# An antibody Fv against a glutaredoxin surface

The surface covered by the binder lay on a glutaredoxin-C6-like protein from malvids. It combined a helical stretch of hydrophobic and polar side chains with neighbouring strands and loops. All structures and binding effects described here were computed, not measured.

Target sequence, possibly one domain of the protein: MALSKAKQIVSSAPVVVFSKSYCGFCNRVKQLFTQLGAAYKAIELDEERDGYEIQSALAEWTGRRTVPNVFISSKHIGGSDS

Starting antibody Fv: VH: QVQLVESGAEVKKPGSSVKVSCKASGGSSGISLLSWVRQAPGQGPEWMGGILTALGPPKYAPKFQGRVTITADDFAGTVYMELSSLRSEDTAMYYCAKQEFSDLSVYLDVWGKGTTVTVSS VL: QSVLTQPPSVSAAPGQKVTISCSGSSSNYGNLDMSWYQQLPGTAPKLLIYDGNKRESGIPDRFSGSKSGTSATLGITGLQTGDEADYYCGTEDNKNLLRLVFGGGTKLTVL

Binder residues carry HC for the heavy chain or LC for the light chain, and residues without a prefix belong to the target. Numbering runs sequentially along each chain and follows no antibody scheme. Each round began from the best design so far, called the working design.

## CDR-L3 and the heavy-chain loops

Round 1 combined HC S105->N in CDR-H3 with LC L98->G in CDR-L3. The starting design could not be placed reliably on the target, so the old contacts were unknown. Relative to the working design, the pair made the Fv a poorer predicted binder. The variant's placement was also uncertain, leaving no structural explanation.

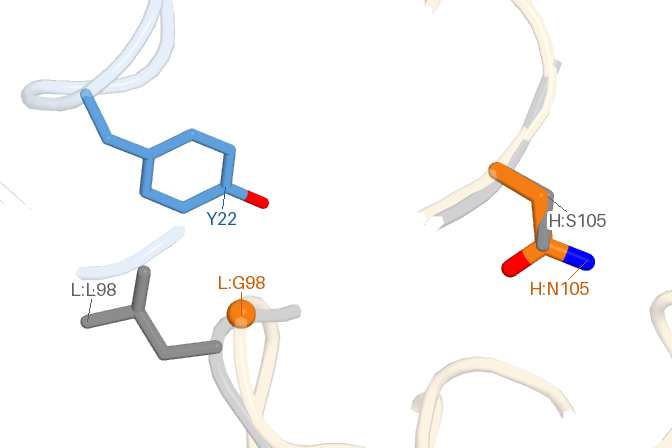
LC L98->G and HC S105->N with target Y22, the old binder overlaid on the new pose, showing old side chains in gray, new ones in orange and target residues in blue. Here and below, any dashes link polar atoms that lie close in one sampled model; the discussion ignores those that don't recur across predictions.

Round 2 put LC E92->W, LC L97->Q and LC L98->H into CDR-L3, again at positions with no known partners. The computed verdict was reduced binding. No dependable binding mode emerged, and the cost of losing a charge could not be separated from that of replacing the leucines with polar residues.

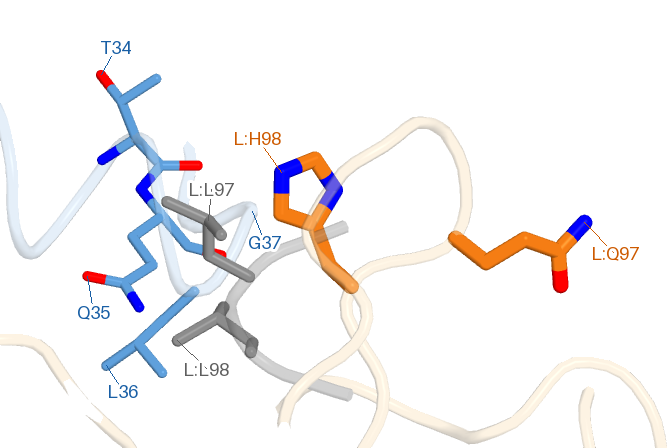
LC L98->H and LC L97->Q with target T34, Q35, L36 and G37, the old binder overlaid on the new pose.

Round 3 joined HC L33->V in CDR-H1 to LC L97->M and LC L98->P, with the original contacts still undefined. This variant was predicted to bind less tightly than the working design, which remained the starting sequence. Proline might have constrained CDR-L3 awkwardly, but there was no trustworthy complex in which to check.

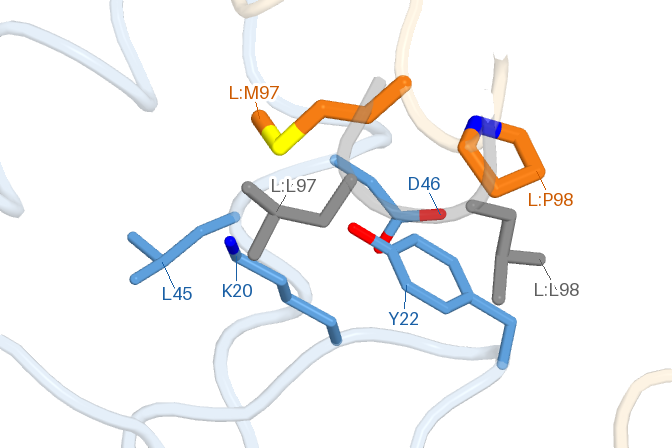
LC L97->M and LC L98->P with target K20, Y22, L45 and D46, the old binder overlaid on the new pose.

## CDR-H1

Round 4 made a single mutation, HC I31->L, at an isoleucine with no assignable contacts. Its effect on binding was modelled, and the call was favorable, so it entered the working design. The Fv now had a definite placement, with HC L31 resting against I77 on a target strand.

Leucine and isoleucine are equally large and both hydrophobic, but leucine branches one carbon farther from the backbone. The gain therefore probably came from shape, either a better fit or an easier loop conformation.

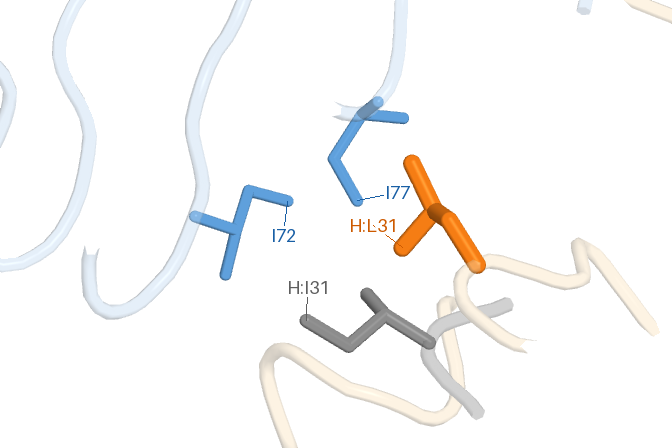
HC I31->L with target I72 and I77.

## CDR-L3 and CDR-H2 at the end of the helix

Round 5 tested LC N96->F, where the asparagine had grazed Q35. The predicted affinity trailed that of the working design, and the mutation was dropped. The complex could no longer be modelled with confidence. A bulky aromatic ring may have been a poor match for a position beside a polar glutamine.

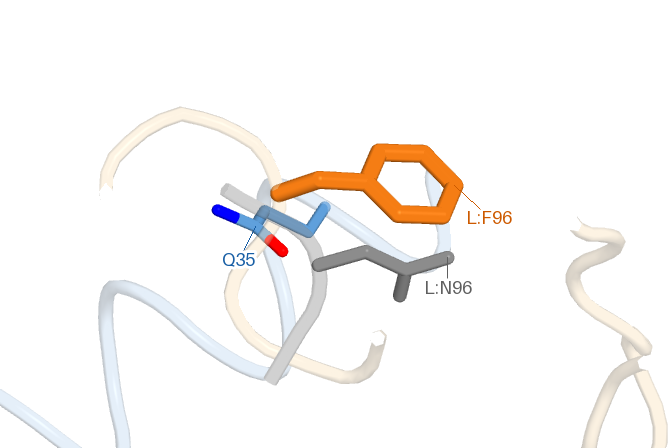
LC N96->F with target Q35.

Round 6 combined HC P57->L in CDR-H2 with LC N96->D and LC L98->I. HC P57 had just reached L36, LC N96 had brushed Q35, and LC L98 had lain against L32 and L36. Together the mutations made the Fv a better predicted binder, and all were kept.

HC L57 now sat against L36 and A38. LC D96 kept the light touch on Q35, while LC I98 only skimmed L32, Q35 and L36. Nearby, HC L52 gained F33 and L36, HC L55 exchanged F33 and A38 for I72, and LC L97 lost its packing against Q35. Rearranged hydrophobic contact along CDR-H2 plausibly helped, although no single mutation could take the credit.

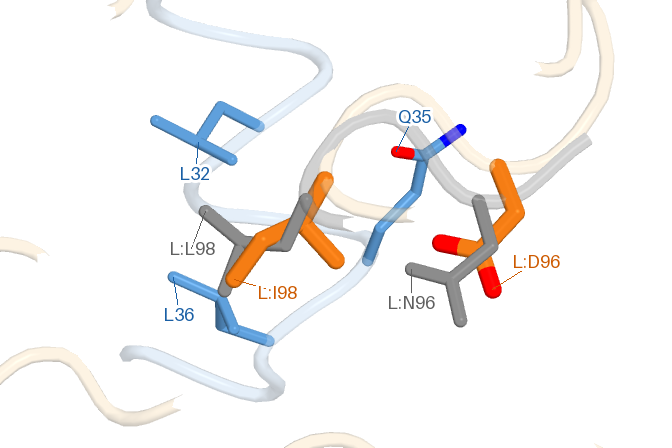
LC L98->I and LC N96->D with target L32, Q35 and L36.

## The heavy chain across the helix and strands

Round 7 paired HC A54->P with HC D103->E. The alanine had contacted I72, and the aspartate had leaned on F25. The verdict was improved predicted binding, and both mutations were carried forward.

HC P54 touched I72 and S73 lightly, and HC E103 stayed on F25. HC L31 and LC L97 gained contact with L32, and LC I98 settled against Q35, while HC K59 lost a hydrogen bond to the Q35 backbone. Proline may have stiffened CDR-H2, or the longer glutamate may have let the Fv sit better on the helix.

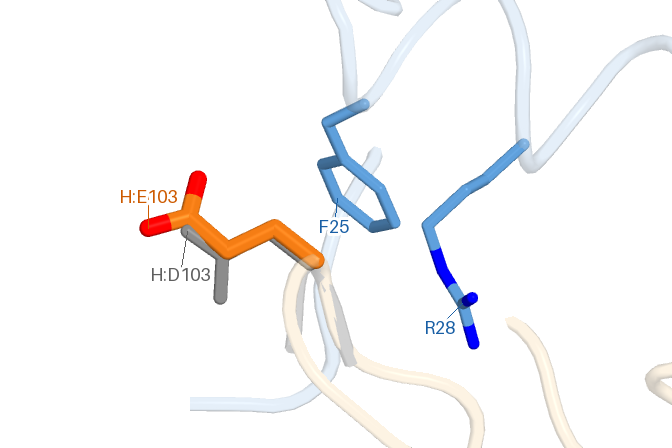
HC D103->E with target F25 and R28.

Round 8 introduced HC L31->H, HC P58->R and HC E100->K. By then HC L31 nestled among V29, L32 and F33, HC P58 grazed L36, and HC E100 had no lasting target contact. The variant was expected to bind far less tightly than the working design and was discarded.

HC H31 lay against I72, K75 and I77 and hydrogen-bonded to the I72 backbone. HC K100 contacted D81 and bonded to its backbone, while HC R58 found no steady partner. HC L52 lost F33 and L36, and LC L97 lost L32. The new hydrogen bonds apparently could not repay the lost hydrophobic packing on the helix, though the blame could not be assigned to one mutation.

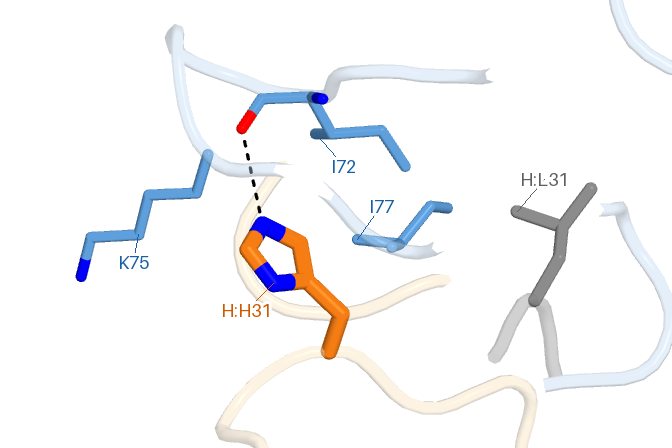
HC L31->H with target I72, K75 and I77, the old binder overlaid on the new pose.

Round 9 made HC T53->P and HC F101->L. The threonine had no consistent target contact, whereas the phenylalanine covered R28, V29 and L32. The computed call on binding was favorable, and the pair joined the working design.

HC L101 kept those partners and added F25, while HC P53 remained without one. HC L31 gained V70, HC L55 gained V15 and F33, and HC L52 gave up F33. The smaller leucine may have fitted the helix more closely, but the proline could equally have helped by shaping CDR-H2.

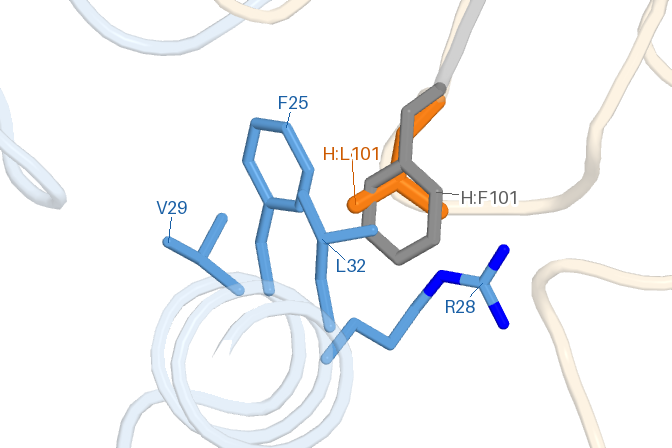
HC F101->L with target F25, R28, V29 and L32.

## Around R28 and the rim of the interface

Round 10 tested HC S102->T and HC L104->Y. HC S102 had hydrogen-bonded to R28 through its own backbone, and HC L104 had only brushed R28. The modelled affinity roughly equalled that of the working design, which was retained. Both interactions persisted, probably because neither depended much on the side chain.

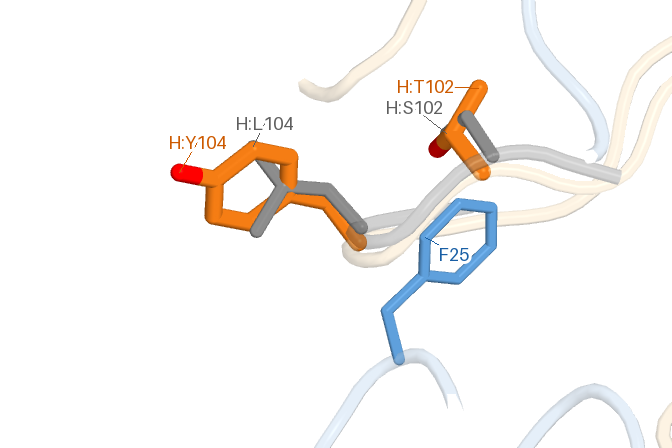
HC S102->T and HC L104->Y with target F25.

Round 11 combined HC L104->Y, at the fringe of R28, with LC D33->Y, at a CDR-L1 position lacking a steady partner. The pair made the Fv an approximately equivalent predicted binder and was not kept. HC Y104 still grazed R28, and LC Y33 found no lasting contact, so the rings seemingly buried little new surface. The backbone hydrogen bond from LC K95 to Q35 disappeared without evident cost.

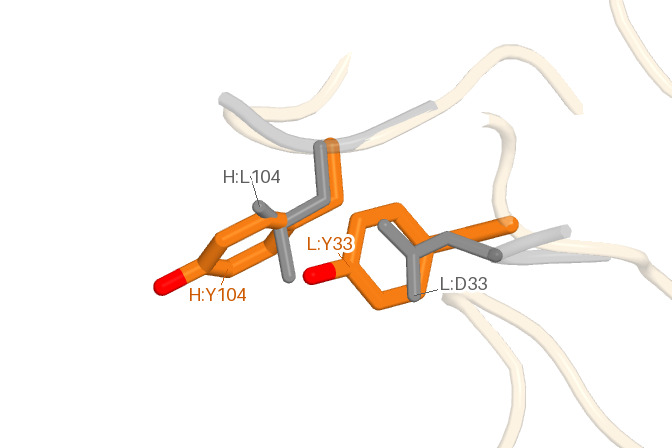
HC L104->Y and LC D33->Y, with no target residue near enough to be drawn.

Round 12 paired HC S29->G with HC S102->T. HC S29 had skimmed I77 and S82, and the HC S102 backbone had held R28. The computed verdict was essentially unchanged binding, so the working design stood. Glycine lost the faint contacts, suggesting that they contributed little, and threonine preserved the hydrogen bond.

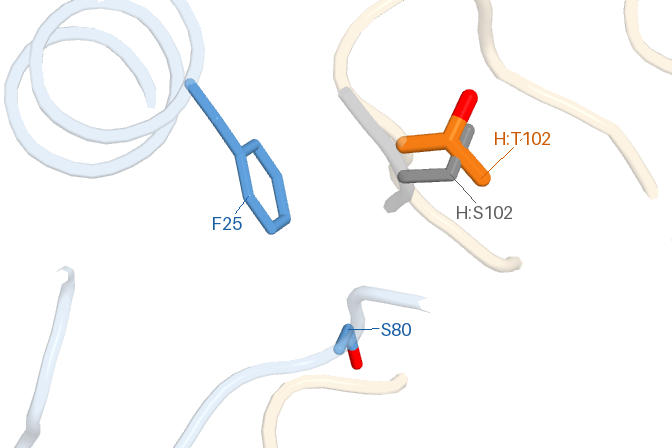
HC S102->T with target F25 and S80.

Round 13 brought together HC S28->T, HC S29->G and LC D33->Y. Of the old residues, only HC S29 had kept even slight contact, with I77 and S82. By prediction, this variant might well have bound as tightly as the working design, and it was not adopted. None of the new residues engaged the target steadily, which likely explained the tolerance.

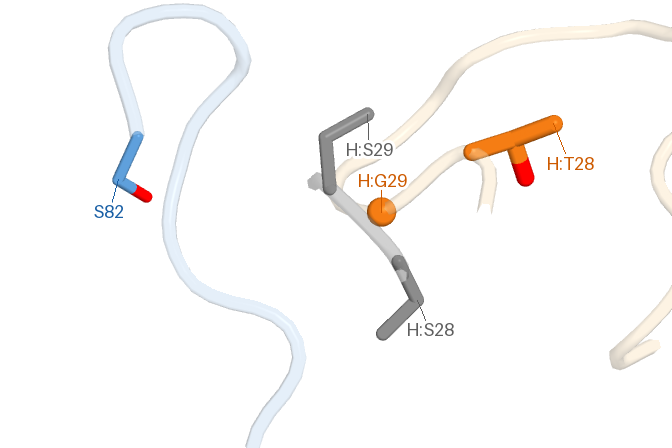
HC S29->G and HC S28->T with target S82.

Round 14 isolated HC S102->T, at the serine whose backbone bonded to R28. The predicted effect on binding was neutral, and serine stayed. The bond again survived, consistent with a main-chain interaction that either small hydroxyl residue could support.

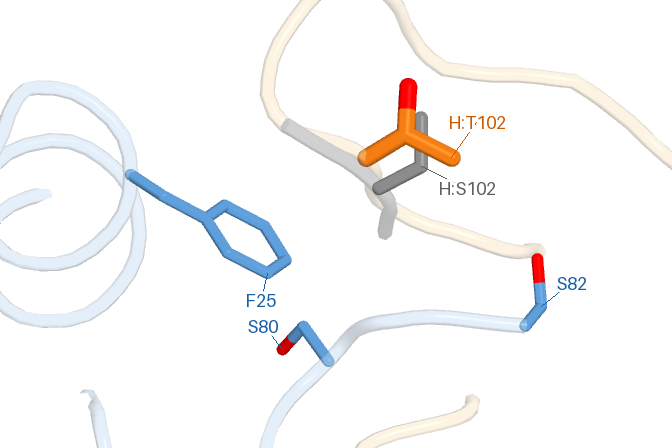
HC S102->T with target F25, S80 and S82.

Round 15 combined HC L57->A, HC S102->T and LC K95->S. HC L57 had covered L36 and A38, while the backbones of HC S102 and LC K95 had bonded to R28 and Q35, respectively. The expected affinity about matched that of the working design, which was left as it was.

Both backbone bonds remained. HC A57 only just reached L36, but HC P54 gained I77 and HC L55 traded V15 for A38. Neighbouring residues may thus have compensated for the shorter side chain, a caution against crediting HC L57 alone for round 6.

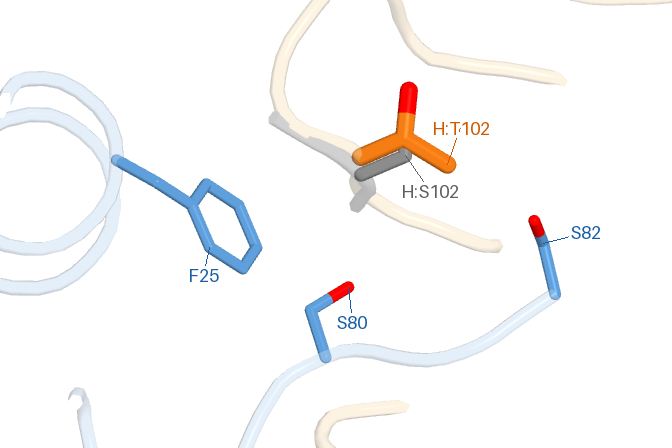
HC S102->T with target F25, S80 and S82.

## The whole interface

The best design was the one from round 9, with a confidently modelled interface and far better predicted binding than the start. It carried HC I31->L, HC T53->P, HC A54->P, HC P57->L, HC F101->L, HC D103->E, LC N96->D and LC L98->I.

Final sequence: VH: QVQLVESGAEVKKPGSSVKVSCKASGGSSGLSLLSWVRQAPGQGPEWMGGILPPLGLPKYAPKFQGRVTITADDFAGTVYMELSSLRSEDTAMYYCAKQELSELSVYLDVWGKGTTVTVSS VL: QSVLTQPPSVSAAPGQKVTISCSGSSSNYGNLDMSWYQQLPGTAPKLLIYDGNKRESGIPDRFSGSKSGTSATLGITGLQTGDEADYYCGTEDNKDLIRLVFGGGTKLTVL

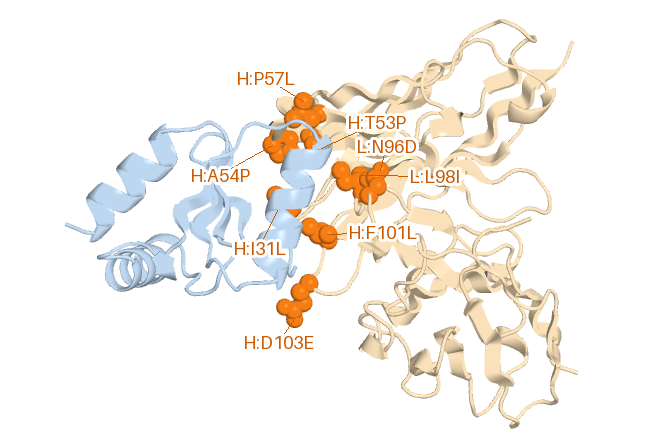
The final complex, with the target in pale blue, the binder in pale orange and side chains that differ from the start as orange spheres.

The predictions favored aliphatic side chains over the target's helix and strands. Leucine at HC 31, the only gain traced to a single mutation, bridged V29, L32, F33, V70 and I77, and its backbone bonded to S80. HC L101 covered F25, R28, V29 and L32, with HC E103 also against F25. CDR-H2, with prolines at HC 53 and 54, spread HC L52, HC L55 and HC L57 over V15, F33, L36, A38 and I72. LC L97 and LC I98 completed the cover around L32.

The favored polar contacts centred on R28, which formed a salt bridge with LC E92 and bonded to the backbones of HC S102 and HC S105, and on Q35, which bonded to the CDR-L3 backbone. The substitutions tried at HC 28, 29, 102 and 104 and at LC 33 and 95 made little predicted difference, as did alanine in place of HC L57.

The predictions disfavored phenylalanine at LC 96, where small polar residues fitted. Less certainly, because the mutations came in groups, they argued against glycine, histidine or proline at LC 98, and against histidine at HC 31 with added positive charges at HC 58 and 100. Above all, they favored preserving hydrophobic packing on the helix over trading it for hydrogen bonds elsewhere.